Mutating a minibinder against RuvA

The target was the Holliday junction branch migration subunit RuvA from Ferroacidibacillus organovorans: MIAHLVGSVSEREADAVILDVAGVGYRVFLPKRDLDALSMDTMQKLYTVHHVREDAMTLYGFVARADRELFLRLQTVSGIGPRLALQMMSHMATDEIVQAIVYEQTKVLTAAPGVGAKVAGRIVLELKDKVNDLLDGARRGQIQSERRLAADASHSSVYAELSAALSALGYAEREIERVLAQYINAWGDLSLQDALKAALRVLSERGAR

The starting design was a 72-residue minibinder: SLSPEERRRLRRYARRFLRFLAAFVRRHGPTERALRLARFGEEFFRERGADESMLEAFRGVIAEYERQIAAQ

Predicted starting complex, target first:
């Protein structure tokens, strides 16, 4: 019914956002990874799934079409409802889930809370031949992102901006260098704000003495 | 509570972060990223005991960025 929404994030909740669409506030549940990445007060497009039960209507939202497609296909597997599918996608990126299915890596899927060996086996068995188009789209998107990062100085620019922000907050250059050494392996896909939060957590652990 | 020296140091860093924000906006424009950084800075210095005049400086910058974004 509702295929997408375009609006601004007016509020954050523990597992949802309120998306303001021309004065109408929609509560939209999202994977935690997407929820944490959404910007307050900017125009956002969310691809939605309208889940209807006898006594409830729930709206799930995703930043990418491929994410919404994976969410729907996971629920075709017996024992997987919207909450478990959302929890899987909160723990793993779409690329990781699709690759685990196609390459029959059931152990990778069990890393998600609530997914045991039996459920992981059913996911692989039932979806291996039904997510090939998502593999191509996910692989193409991954290649494009990697090419953009390699060709674009913005990766270096985010590092420089993170360093400048930490220096402005009063951290010593040596501390900054050690924290930023983790940038590519741990923080490469984070926004500047999220990278700052992650860096401060590391600095706090070391500076608590 | 903070010593006079600690208060001076905190004020110095708050001013440095405000200069960082100004440079960021000069390079990228008044974006949602800039607004989120300004709000981050206000929270960071509030948690560390910055005086009200410094926090008002951050709130002024936040209001200015909000106005500039709305005018786009």
């Amino acid at each position: 019914m509702i295929a997408h929404l375009v609006g601004s994030v007016s509020e954050r909740e523990a597992d949802a956002v309120i998306l303001d669409v021309a004065g109408v506030g929609y509560r939209v549940f999202l994977p935690k990874r997407d929820l944490d990445a959404l910007s307050m007060d900017t125009m956002q497009k969310l691809y939605t799934v309208h889940h209807v039960r006898e006594d409830a209507m729930t709206l799930y939202g995703f930043v990418a079409r491929a994410d919404r497609e994976l969410f729907l296909r996971l629920q075709t597997v017996s024992g997987i409802g919207p909450r478990l599918a959302l929890q899987m996608m909160s723990h793993m990126a779409t690329d990781e889930i699709v690759q685990a299915i196609v390459y029959e890596q059931t152990k990778v899927l069990t890393a998600a809370p609530g997914v045991g060996a039996k459920v992981a086996g059913r996911i692989v068995l039932e979806l291996k031949d039904k997510v090939n188009d998502l593999l191509d789209g996910a692989r193409r998107g991954q290649i494009q992102s990697e090419r953009r990062l390699a060709a674009d100085a913005s990766h270096s620019s985010v590092y420089a901006e993170l360093s400048a922000a930490l220096s402005a907050l009063g951290y010593a250059e040596r501390e900054i260098e050690r924290v930023l050494a983790q940038y590519i392996n741990a923080w490469g896909d984070l926004s500047l704000q999220d990278a700052l939060k992650a860096a401060l957590r590391v600095l706090s652990e070391r500076g608590a003495r | 509570s903070l010593s006079p020296e600690e208060r001076r140091r905190l004020r110095r860093y708050a001013r440095r972060f405000l200069r960082f924000l100004a440079a960021f906006v000069r390079r990228h424009g008044p974006t949602e990223r800039a607004l989120r950084l300004a709000r981050f800075g206000e929270e960071f210095f509030r948690e560390r005991g910055a005086d009200e005049s410094m926090l008002e400086a951050f709130r002024g910058v936040i209001a200015e960025y909000e106005r500039q974004i709305a005018a786009q």

The site was largely helical. It comprised target residues E161 to Y171, a stretch from S191 to L200, and a patch around Y103 and E104, mixing alanines and leucines with polar and charged side chains. All structures and binding effects here, however plausible, were computed rather than measured.

The starting design, which had no reliable placement on RuvA, served as the first reference, meaning the best design so far. The first candidate carried Y13F in binder helix 1 and F44H in helix 2, where neither original residue had assignable contacts. The pair rendered the binder neither more nor less potent in predicted binding. Removing a hydroxyl from one ring and making another polar left the placement uncertain, and neither mutation was kept.

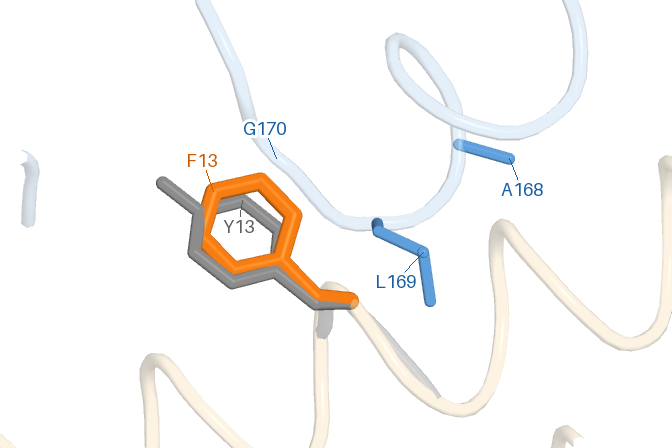
Y13F is shown near target A168, L169 and G170, with the old side chain gray, the new one orange and target residues blue. Only one of the repeated predictions is pictured each time, with dashes for its possible hydrogen bonds; only those that persist from model to model count as bonds in the text.

Next came H28R in helix 1 and R48F in helix 2, again at residues without known partners. In this variant, the predicted bond with the target was weaker than in the reference. No dependable complex emerged to explain the cost of moving a positive charge and adding a phenyl ring, and both mutations were dropped.

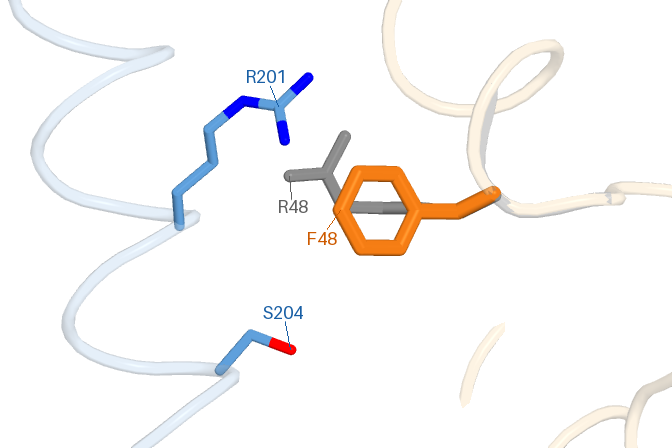
R48F is shown with target R201 and S204.

F24I and F44L replaced a phenylalanine in each helix, neither with defined contacts, by smaller aliphatic residues. The prediction was that this did essentially nothing to binding. The binder still lacked a clear position, so the result said little about either ring, and the reference stayed.

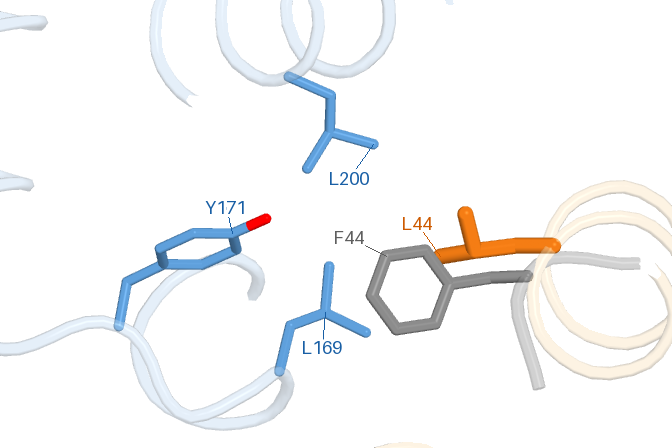
F44L is shown with target L169, Y171 and L200.

R12H exchanged a helix 1 arginine with no assigned partner for a shorter, mostly neutral histidine. Against the target, this form was predicted to perform on a par with the reference. H12 made no consistent contact, which fit the indifferent result, and the candidate was set aside.

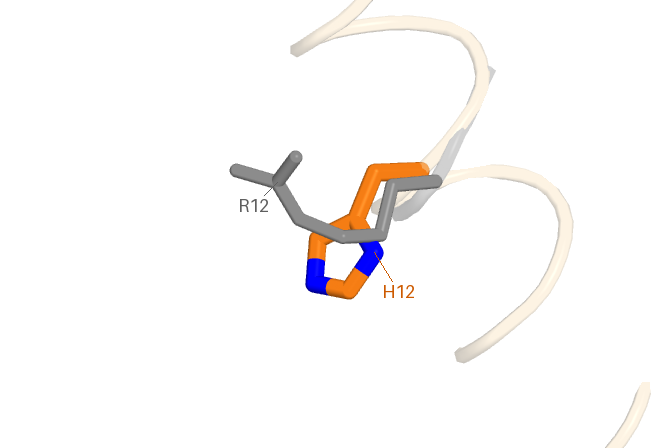
R12H is shown with no target residue near enough to draw.

E32A and R36L removed opposite charges from helix 2, both without established contacts. They rendered the binder less potent in predicted binding and were discarded. The more hydrophobic helix found no trustworthy placement, leaving the cause unclear.

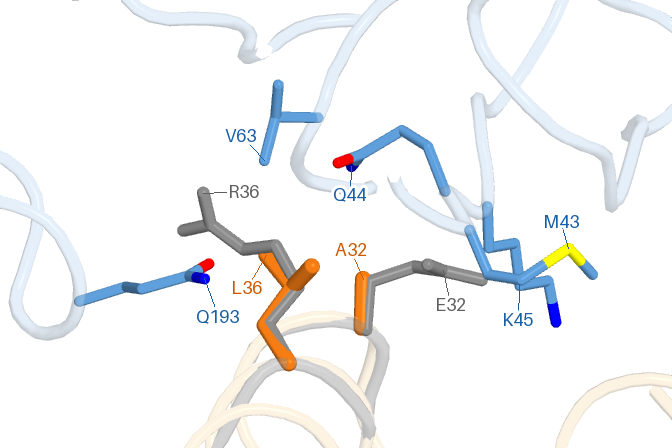
E32A and R36L are shown with target M43, Q44, K45, V63 and Q193.

L37E and F44Y added a charge and a hydroxyl at hydrophobic helix 2 positions whose partners were undefined. The modelled bond with the target was weaker than in the reference, which was retained. Polarity may have spoiled a useful nonpolar face, but there was no reliable complex to show it.

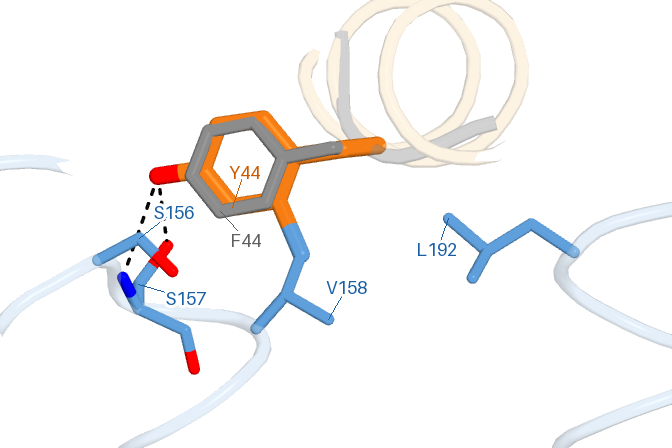
F44Y is shown with target S156, S157, V158 and L192.

R16K in helix 1 and R33Q in helix 2 replaced two more arginines of unknown contacts. The prediction was enhanced binding, and this candidate became the reference. The binder now had a defined position: K16 lay against target A168, while Q33 rested on target L192 and formed a backbone hydrogen bond with Q193. Smaller end groups may have fit where arginine's broad guanidinium did not, though neither mutation was tested alone.

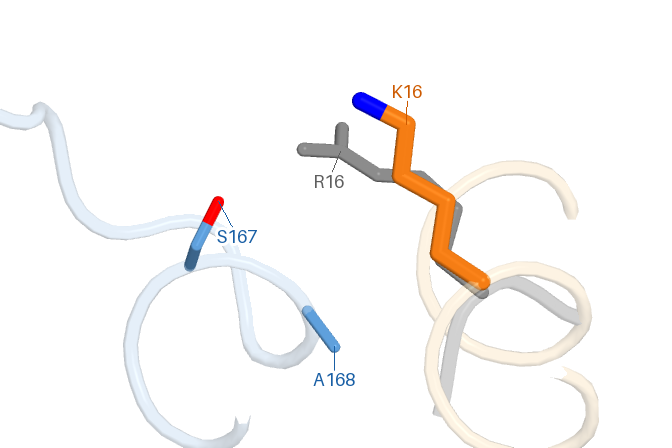
R16K is shown with target S167 and A168.

Q33R was then paired with F44H in helix 2. Binder Q33 had touched target L192 and Q193, and F44 had covered target L169 and L200. This form was predicted to perform worse than the reference and was rejected. Its placement became uncertain, plausibly because arginine fit poorly or because polar histidine was a poor partner for leucines.

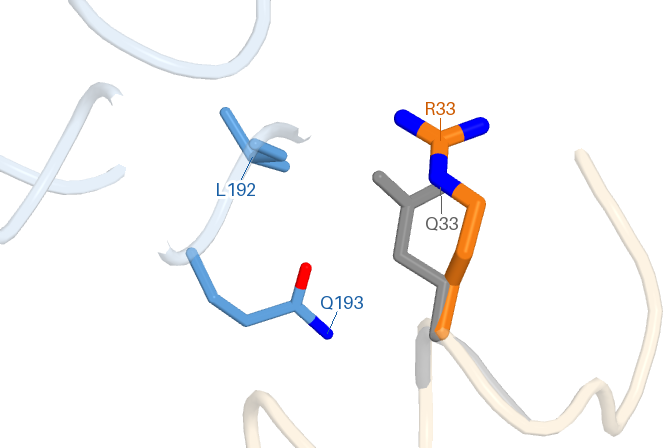
Q33R is shown with target L192 and Q193.

F17M and F20I altered neighbouring turns of helix 1. F17 had lain across target A165, A168 and L169, and F20 across A164 and A165. The mutations rendered the binder far less potent in predicted binding and were dropped. No reliable placement survived. Alanines leave shallow hydrophobic surfaces on a helix, which broad rings probably covered better than flexible methionine or branched isoleucine.

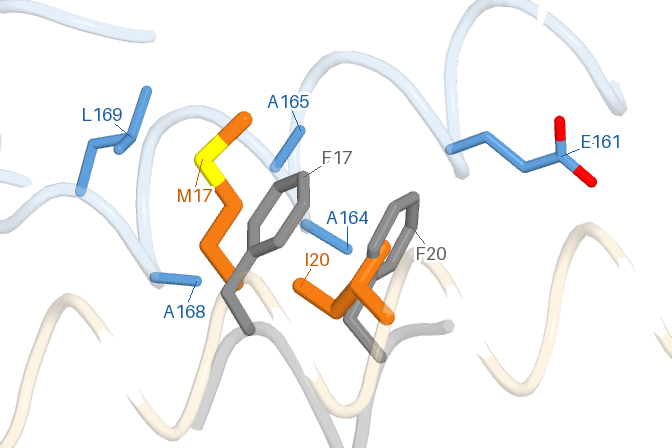
F17M and F20I are shown with target E161, A164, A165, A168 and L169.

F40I changed a helix 2 residue that had pressed against target L196, K197 and L200. The computed bond was stronger than in the reference, so the mutation was carried forward. I40 contacted target Q193, L196 and K197; elsewhere, binder Q33 gained a hydrogen bond to Q193 and F44 reached target Y171. The smaller hydrophobic side chain apparently let the helix settle more snugly.

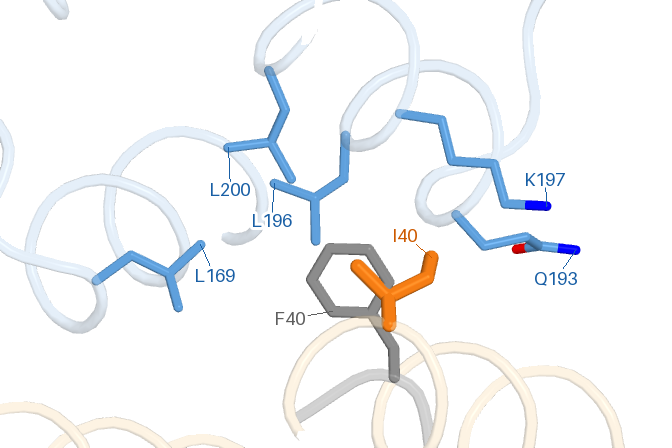
F40I is shown with target L169, Q193, L196, K197 and L200.

I40S and F45M followed in the same helix, where I40 had met target Q193, L196 and K197, and F45 had met L169. The prediction was sharply reduced binding, and neither was kept. The binder lost its defined position. Small, polar serine probably left hydrophobic surface uncovered, although losing the ring at 45 could also have been responsible.

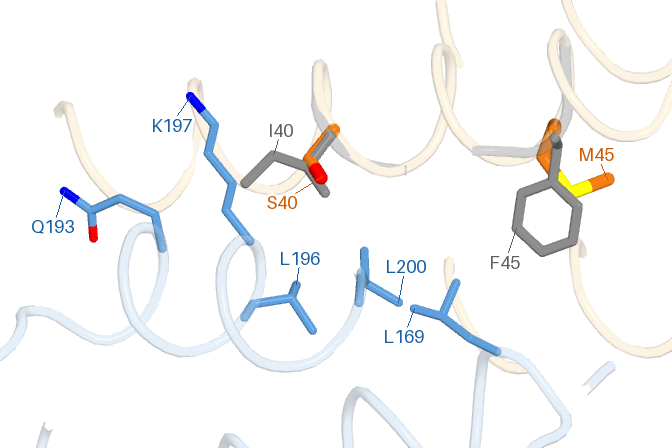
I40S and F45M are shown with target L169, Q193, L196, K197 and L200.

K16R and F17I changed adjacent helix 1 residues that had both touched target A168, with F17 also reaching A165 and L169. This form was predicted to perform far worse than the reference and was discarded. It could not be placed reliably. A second large loss involving F17 suggested that its ring mattered, but the restored arginine may have contributed.

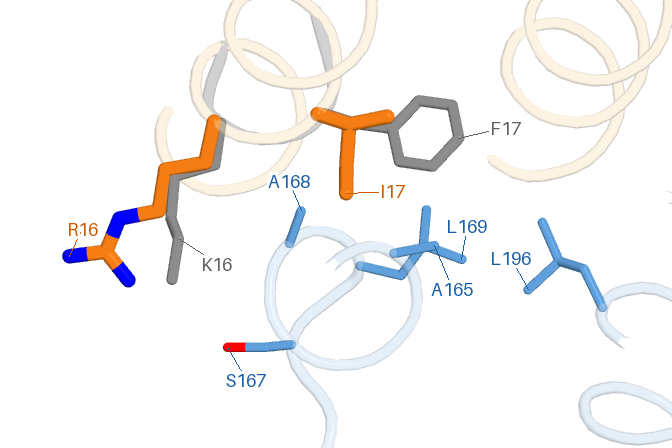
K16R and F17I are shown with target A165, S167, A168, L169 and L196.

R12H returned alongside F24H in helix 1. R12 had no lasting contact, whereas F24 had leaned on target E161 and L192. The pair rendered the binder more potent in predicted binding and entered the reference. H12 had no regular partner, and H24 only grazed E161 and L192. A polar ring may have suited the nearby glutamate better. R12H alone had been neutral, but in a different background, so the credit remained uncertain.

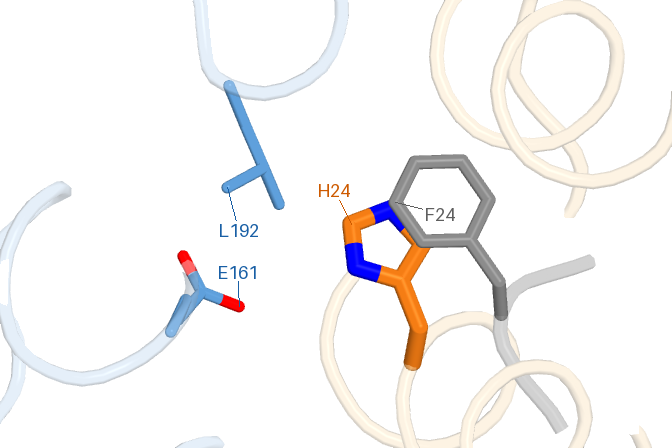
F24H is shown with target E161 and L192.

Y13F was next tried alone, at a helix 1 tyrosine resting on target L169 and G170. The predicted bond was about as strong as in the reference, and tyrosine stayed. F13 kept the same contacts, suggesting that the ring did most of the work in this arrangement.

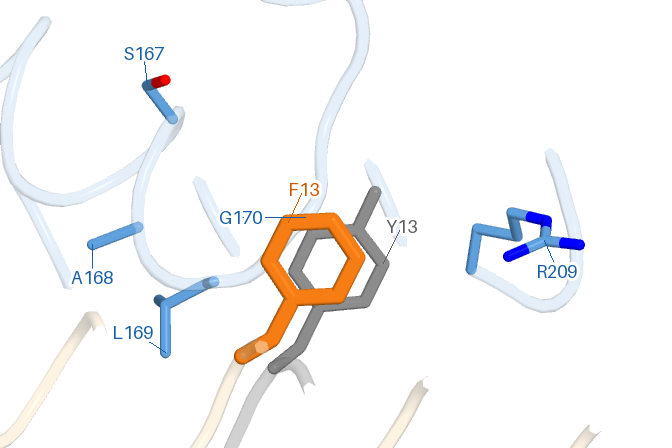
Y13F is shown with target S167, A168, L169, G170 and R209.

E5A and A23F changed helix 1 residues that had no persistent contact with RuvA. The prediction was enhanced binding, and both were carried forward. The binder shifted, bringing A5 against target Y103 and E104, while F23 remained without a stable partner. Binder R8 gained a salt bridge to E104, and R9 lay against Y103 and hydrogen-bonded to the backbone of target G170. Removing glutamate may have relieved repulsion from E104, although a contribution from A23F could not be excluded.

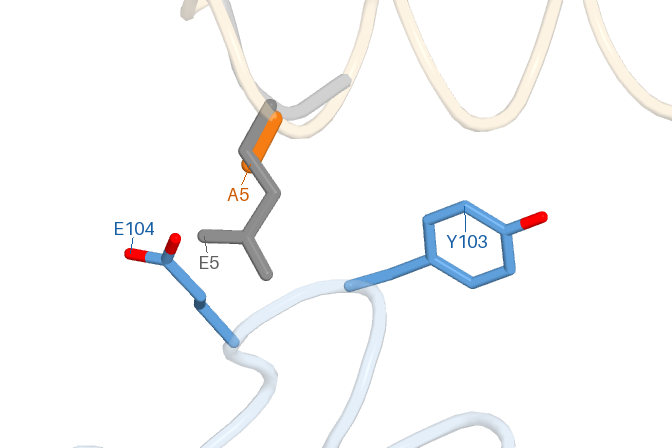
E5A is shown with target Y103 and E104.

K16I and Q33E replaced the helix 1 lysine on target A168 and the helix 2 glutamine hydrogen-bonded to target Q193. This form was predicted to perform far worse than the reference and was rejected. No dependable complex remained. Isoleucine lacks lysine's reach and charge, while glutamate adds a negative charge and loses the amide's hydrogen-bond donor, so either could have disturbed the fit.

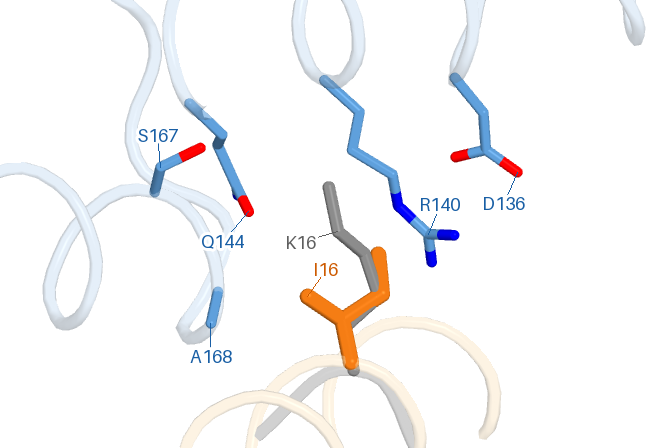
K16I is shown with target D136, R140, Q144, S167 and A168.

F44L, on its own, replaced the helix 2 ring that spanned target L169, Y171 and L200. It rendered the binder less potent in predicted binding, so F44 stayed. L44 touched only L169, and the binder shifted. Binder R48 gained hydrogen bonds to target Y171 and the L169 backbone, but A5 and R8 lost target E104, and R9 lost Y103. Leucine seemed too small to maintain the arrangement. Earlier neutral results involving position 44 had come before there was a defined interface to disrupt.

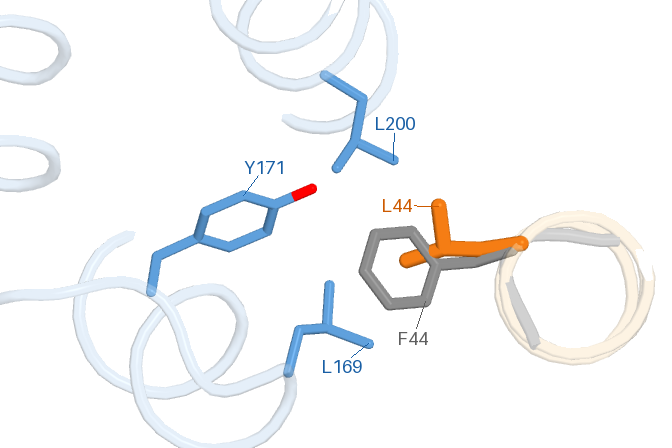
F44L is shown with target L169, Y171 and L200.

The best design carried E5A, R12H, R16K, A23F, F24H, R33Q and F40I. It had a confidently modelled interface and was predicted to bind far better than the start.

Its sequence was: SLSPAERRRLRHYARKFLRFLAFHVRRHGPTEQALRLARIGEEFFRERGADESMLEAFRGVIAEYERQIAAQ

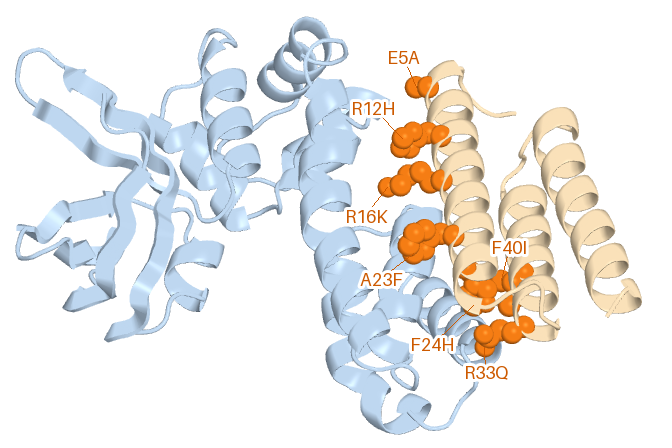
The final complex is shown with the target pale blue, the binder pale orange and side chains that differ from the start as orange spheres.

The predictions favored a hydrophobic core, with binder F17 and F20 over target A164, A165 and A168, and with Y13, F44 and F45 gathered around target L169. Single mutations supported phenylalanine over leucine at 44, isoleucine over phenylalanine at 40 beside target L196, and either tyrosine or phenylalanine at 13, although Y13 also hydrogen-bonded to target Q99 in the final model. Binder L37 extended this core onto target L192.

Around the core, the favored design placed K16 on target A168, neutral Q33 at target Q193, and small A5 with positive R8 and R9 at target Y103 and E104. Its H12 also met target Y103 and L135, and H28 hydrogen-bonded to target E161. Mostly on the evidence of paired mutations, the predictions argued against removing core rings, making the core polar, placing a charge at 33, using arginine or isoleucine at 16, or keeping an acidic residue at 5 near target E104.